Target, an AAA+ ATPase domain-containing protein from a Nitrososphaerales archaeon: MPRLQIKDLFGKRVVITGEVGTGKTRLLSKLIDEAALAYDSKVAVLDLAPEVQINPNTTVGASVKTYCKHLNQVNYLRPKVIYAPRVQGRNKEEVLNLASKNASTIEPLLVSLTSTPPDILFIDDLTIYLQAGKIDLLTTLISKVRTFIATAYKGKVLLDDKGSGLSELEDNMLKYLLNDSKLNILEVPL

Starting design, a 65-residue minibinder: MKKYADMSPEEQRQVRIRRLAESIDFSLKYVPGVKTPEEAKAEIDKDYLASFTPEEQEEALALLR

This is the structural model for those sequences.
């Protein structure tokens, strides 16, 4: 695991990329806890990781909630429902529809954060919005936040999109974001 | 600014209350159909909300009334 420390990331914009299981969420969670303990600053966490329902009473997701010990010291924002479109969509139309639903659900939170920007913004997992979201809303938000740290999927294991084209759209939007010369985002591949 | 770890237990409690109030306020202002702080609280992630005591939750609501 890279030796990133929150104190070295102030004023920077970072996207941690990698395959499933490379520890992106664990690394982000370490940085969140460091920020929470170090500051009476406005720290916000936007948790977009899909939760998979195992049974009617139990929902399980890989999320910062699993690793973070200090979330009640930050402004934690999570939509009630976030789909995993490539997993949950039965065909290409459903994959695209679920991605669009995620984007619509997430958009008000981005608008809210843009109106009252935190000092430090964490997003896990940026890729869920990139699938069908409005890139200009995201880049505007990032431009207003002094410290930005996010995770994004970059890999080959989760590429089956049932012929929808979602995986290519997602990858293209991530590349577009990482290459934005005004945001100057540092990619940290895991 | 004082580090959270250096705060008294009461100062730490006030930080937690403010952060929860911020989360509720986001829902109140931006989730369609939500009109009261109590309704906005119902939109908050269950596990996050459970990490606050009932007293902290009520104090966060009071900040928004």
């Amino acid at each position: 695991m890279p030796r990133l420390q929150i104190k070295d990331l102030f004023g920077k914009r970072v996207v941690i990329t990698g395959e499933v299981g490379t520890g992106k969420t664990r690394l982000l969670s370490k940085l969140i806890d460091e920020a929470a303990l170090a500051y009476d600053s406005k720290v916000a966490v936007l948790d977009l990781a899909p939760e998979v329902q195992i049974n009617p009473n139990t929902t399980v997701g890989a999320s910062v909630k699993t690793y973070c010990k200090h979330l009640n010291q930050v402004n934690y924002l999570r939509p009630k429902v976030i789909y995993a479109p490539r997993v949950q969509g039965r065909n290409k139309e459903e994959v695209l529809n679920l991605a669009s639903k995620n984007a619509s659900t997430i958009e008000p939170l981005l608008v809210s954060l843009t109106s009252t920007p935190p000092d430090i913004l964490f997003i896990d997992d940026l890729t869920i919005y990139l699938q069908a979201g409005k890139i200009d809303l995201l880049t505007t938000l990032i431009s207003k936040v002094r410290t930005f740290i996010a995770t994004a999927y970059k890999g080959k294991v989760l590429l089956d999109d049932k012929g929808s084209g979602l995986s290519e759209l997602e990858d293209n939007m991530l590349k577009y974001l990482l290459n934005d010369s005004k945001l100057n985002i540092l990619e940290v591949p895991l | 600014m004082k580090k959270y770890a250096d705060m008294s237990p009461e100062e730490q409690r006030q930080v937690r209350i403010r952060r929860l109030a911020e989360s509720i306020d986001f829902s109140l202002k931006y989730v369609p159909g939500v009109k009261t702080p109590e309704e906005a609280k119902a939109e908050i992630d269950k596990d996050y909300l459970a990490s606050f005591t009932p007293e902290e939750q009520e104090e966060a609501l009071a900040l928004l009334r």

The site centered on a target strand, N75 to L77. Around it lay a helix end and loop bearing A38 to S41, the polar N72 and Q73, the basic K65, R78 and K80, and a helix carrying S112 and L113. Binder helix 1 ran across the strand, while helices 2 and 3 and their connecting loop faced the basic residues. All structures and binding changes described here were computational predictions, not experimental observations.

## Variant 1: S23K

The predicted verdict on S23K was greatly reduced binding. In helix 1, S23 had hydrogen-bonded to target N75 and the backbone of Y76. With lysine, the binder could not be placed reliably, suggesting that a long, charged side chain did not fit so near the strand. The starting design was retained.

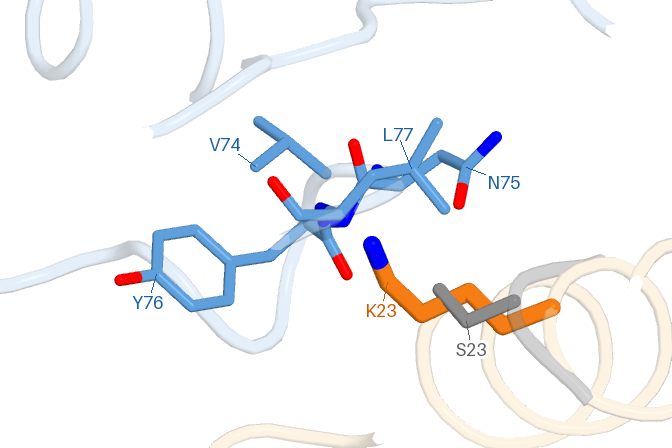
S23K laid onto the earlier pose, with the old side chain gray, the new one orange and target V74 to L77 blue. Here and below, any dashes link polar atoms that lie close in one sampled model; the text goes by what most predictions agree on, which may be fewer bonds.

## Variant 2: M1G

Computationally, the binder carrying M1G bound more favorably than the starting design. The terminal methionine had rested against target D40, whereas glycine only grazed Y39. A hydrophobic side chain may have been a poor partner for the carboxylate, although no new contact explained the gain. M1G was carried forward.

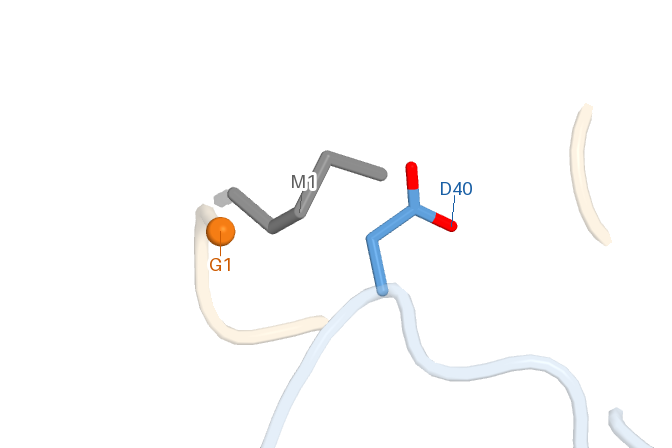
M1G beside target D40.

## Variant 3: M7L

The M7L variant was predicted to lose affinity relative to the best design so far. This loop residue exchanged its packing against target D40 for packing against Y39. Leucine beside an aromatic ring is ordinarily reasonable, so the contacts left the loss unexplained. M7 was kept.

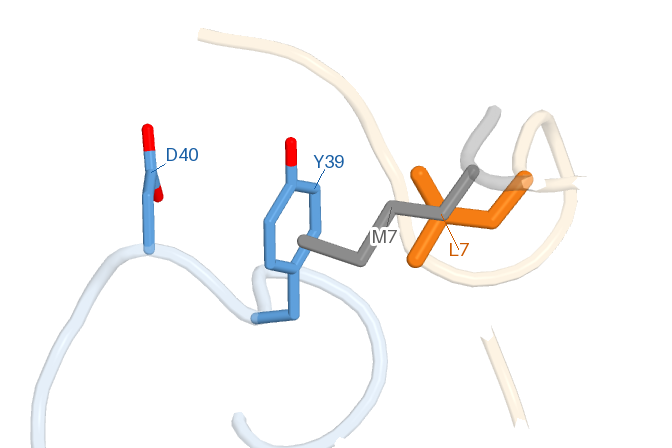
M7L with target Y39 and D40.

## Variant 4: R16Q

The binder was altered by R16Q, and its modelled grip loosened sharply. R16, in helix 1, had lain against target N72. Glutamine made no persistent contact, and the binder adopted a different pose. Arginine's reach or charge may have helped set the orientation, and it was retained.

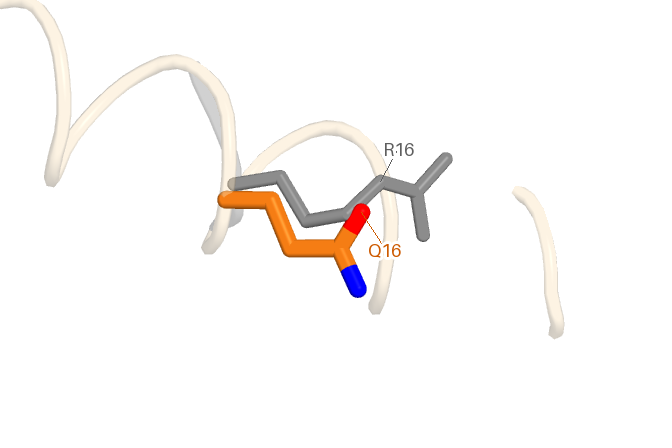
R16Q, with the old binder laid onto the new pose and no target residue near enough to draw.

## Variant 5: R16W

For R16W, the computed verdict was much weaker binding. With tryptophan replacing the arginine that had met target N72, no dependable binding arrangement emerged. Bulk alone was apparently no substitute for a long, flexible, cationic side chain, and the mutation was dropped.

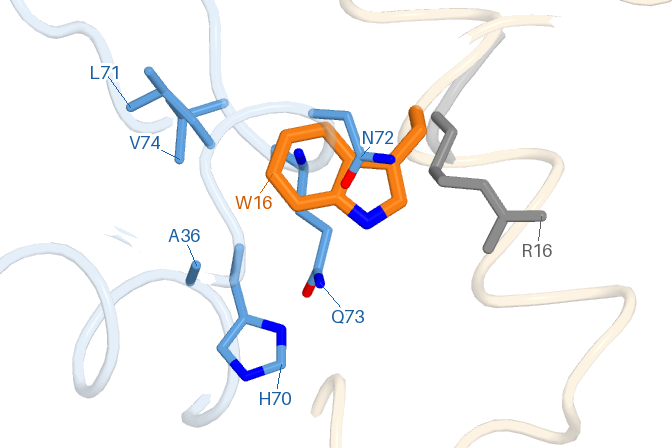
R16W superimposed on the earlier pose, near target A36 and H70 to V74.

## Variant 6: S23F

In the calculation, the S23F binder bound far less favorably than the best design so far. Phenylalanine removed the hydroxyl suited to bonding with target N75 and Y76, and the binder's placement became uncertain. Together with lysine, it pointed to a space too tight for large residues, whether charged or nonpolar. S23 stayed.

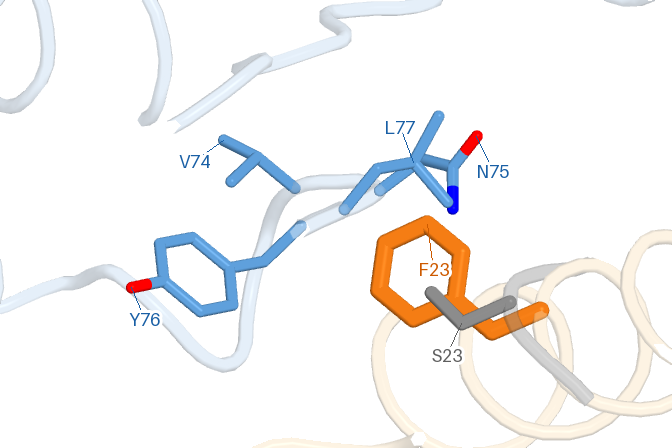
S23F laid onto the earlier pose, alongside target V74 to L77.

## Variant 7: E43D

The E43D variant lost predicted affinity. From helix 2, E43 had both packed against target K80 and formed a salt bridge with it. Aspartate preserved the packing but not the bridge, probably because it held the same charge on a side chain one methylene shorter. Glutamate was kept.

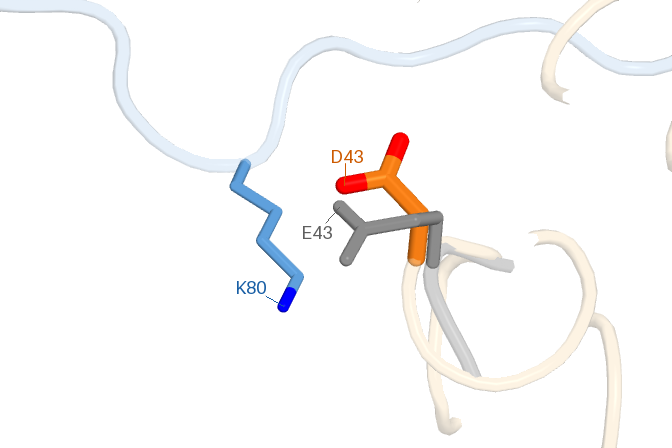
E43D opposite target K80.

## Variant 8: Y30S

Introducing Y30S tightened the binder's predicted grip considerably. The helix 1 tyrosine had leaned on target S112; serine hydrogen-bonded to that residue and settled against P108 and L109. Meanwhile, target N75 exchanged its hydrogen bond with binder S23 for bonds with E22 and the R19 backbone. The smaller residue plausibly let helix 1 seat better along the site. Y30S was carried forward with M1G.

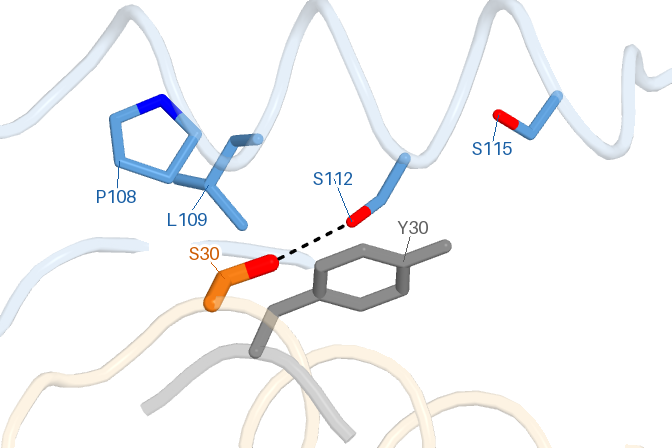
Y30S with target P108, L109, S112 and S115.

## Variant 9: R16A

The modelled verdict on R16A was a large loss of binding. Alanine only brushed target N72 and Q73, and binder S51 lost its packing and backbone hydrogen bond with N72. New contacts from binder R19 to target S41 and from binder E22 to target N75 did not compensate. As with glutamine and tryptophan, the result suggested that arginine supported the interface around N72, and R16 remained.

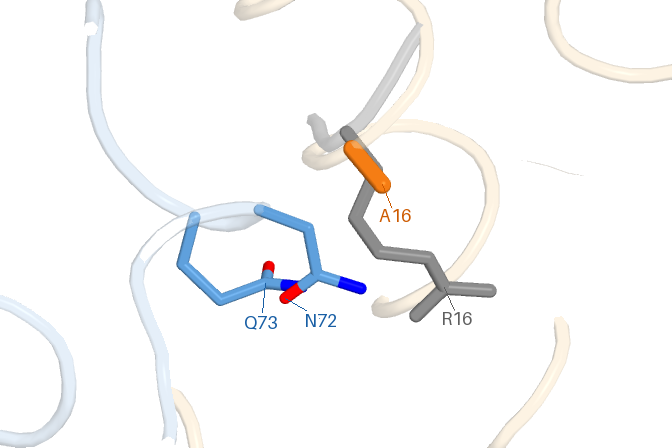
R16A next to target N72 and Q73.

## Variant 10: S30I

The binder carrying S30I was computed to bind less favorably than the best design so far. Isoleucine still met target P108 and L109 but could not hydrogen-bond to S112. Target N75 reverted from binder R19 and E22 to S23, and binder E43 lost its packing against K80. Position 30 thus appeared to prefer a small polar residue to either larger one tried, and serine was kept.

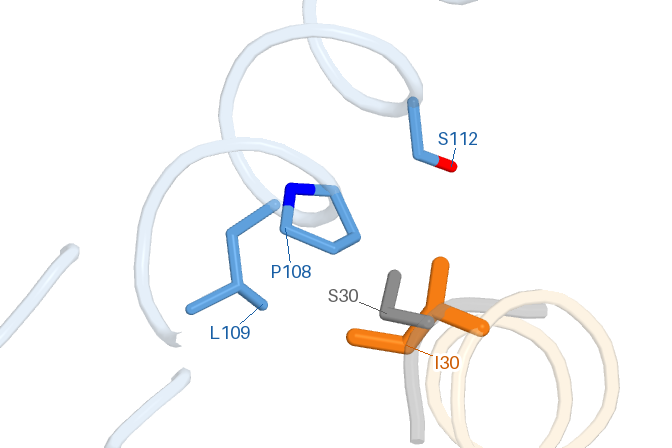
S30I with target P108, L109 and S112.

## Variant 11: Y48G

The Y48G variant was predicted to lose much of its affinity. In helix 3, Y48 had nestled against target L71 and Y76 while hydrogen-bonding to the V74 backbone. Glycine yielded no trustworthy complex. Loss of the ring and hydroxyl probably removed an anchor, and glycine may also have destabilized the helix. The mutation was discarded.

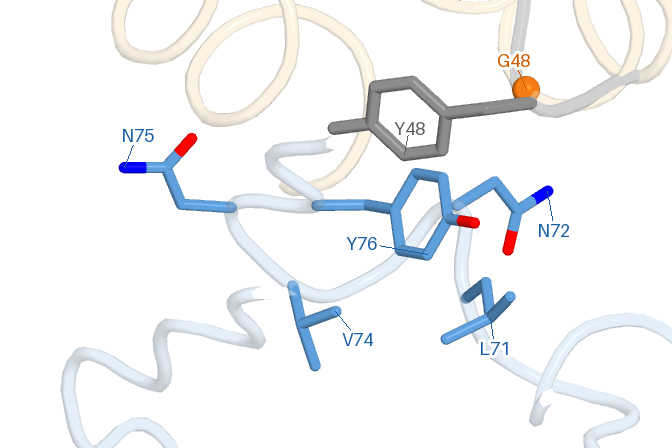
Y48G with target L71, N72 and V74 to Y76.

## Variant 12: G1N

The binder was altered by G1N, which left its computed grip about as it was. Glycine by now had no lasting target contact, and asparagine merely skimmed target Y39. The amide seemingly found little to engage at this edge, so G1 stayed.

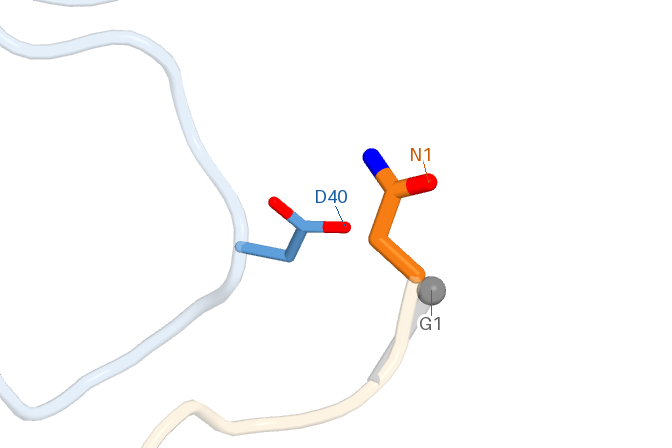
G1N near target D40.

## Variant 13: S27M

The predicted verdict on S27M was improved binding. S27, in helix 1, had made no consistent contact, whereas methionine lightly touched target L77, R78 and L109. Binder F26 and D45 gained packing against target T116 and R78, respectively, and S30 gained a hydrogen bond to the P108 backbone, although S51 lost its packing against N72. The flexible, nonpolar side chain may have partly filled a gap near the leucines and helped its neighbors settle. S27M was carried forward.

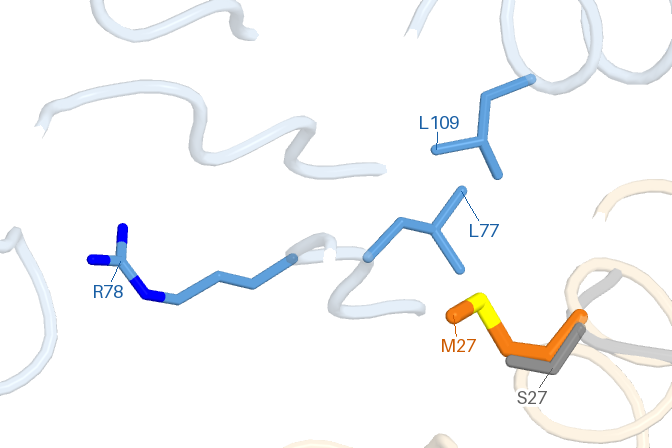
S27M with target L77, R78 and L109.

## Variant 14: F26Y

Computationally, the F26Y binder bound comparably to the best design so far. This helix 1 ring had sat against target L77, S112, L113 and T116. Tyrosine kept the first three contacts, reached K42 and N75, and hydrogen-bonded to K42 and the T116 backbone. Binder R18 and R19 also formed salt bridges with target D40, while D45 lost its packing against R78. The added polar interactions may only have repaid the cost of displacing water. F26 was retained.

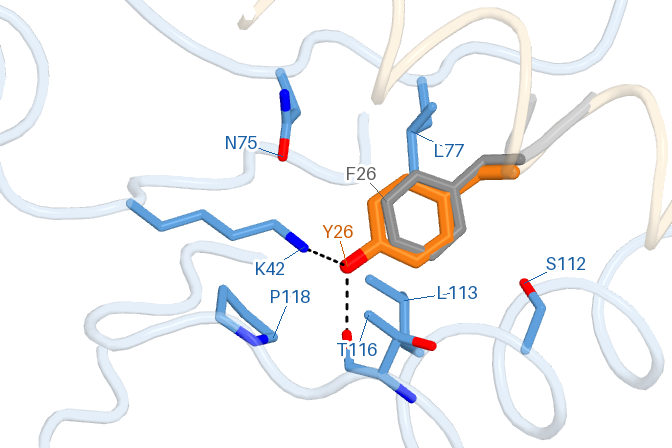
F26Y among target residues including K42, L77, L113 and T116.

## Variant 15: A5R

The A5R variant was predicted to keep roughly the affinity of the best design so far. Both alanine and arginine made only glancing contact with target L37, although binder Y4 newly packed against it. This loop position was probably too peripheral to matter much, and A5 remained.

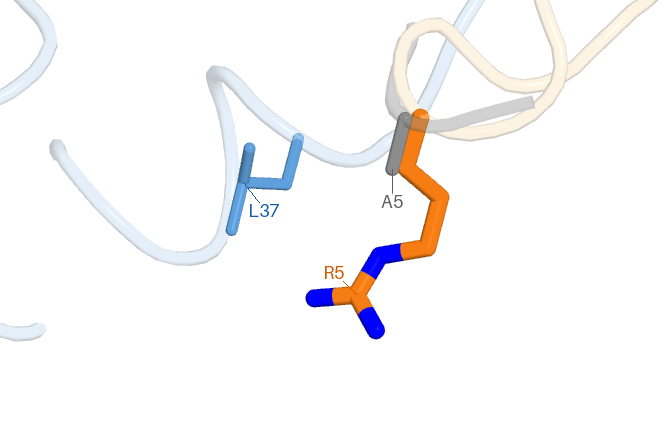
A5R beside target L37.

## Final design and target preferences

The best design overall combined M1G, S27M and Y30S. It had a confidently modelled interface and was predicted to bind far better than the starting design.

Final sequence: GKKYADMSPEEQRQVRIRRLAESIDFMLKSVPGVKTPEEAKAEIDKDYLASFTPEEQEEALALLR

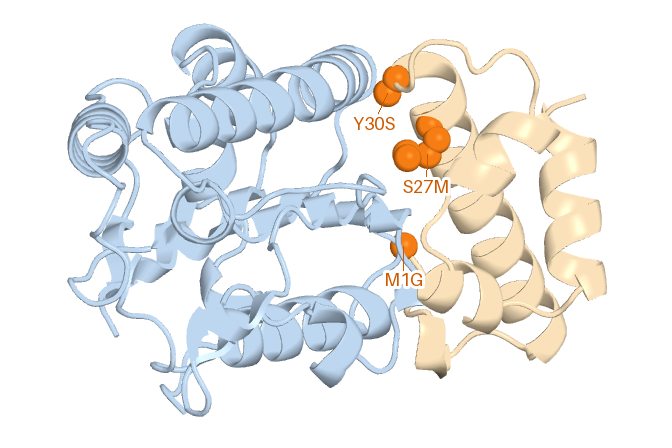
The final complex, with the target pale blue, the binder pale orange and side chains differing from the start as orange spheres.

The predictions favored a binder helix seated closely across the target strand, with small hydrogen-bonding residues at position 23, facing the Y76 backbone, and position 30, facing P108 and S112. Between them, they accepted phenylalanine or tyrosine at 26, over target L77 and L113, and preferred methionine to serine at 27. They also favored arginine at 16 against target N72, tyrosine at 48 against L71 and Y76, and glutamate at 43 to reach K80. Binder D45 and D47 paired with target K65 but were never varied.

The changes to avoid, by these predictions, were large residues at 23 or 30, replacement of R16, glycine at 48 and a shorter acid at 43. In the binder's N-terminal loop, glycine or asparagine was preferred to methionine at 1 and methionine to leucine at 7, while position 5 tolerated either residue tried.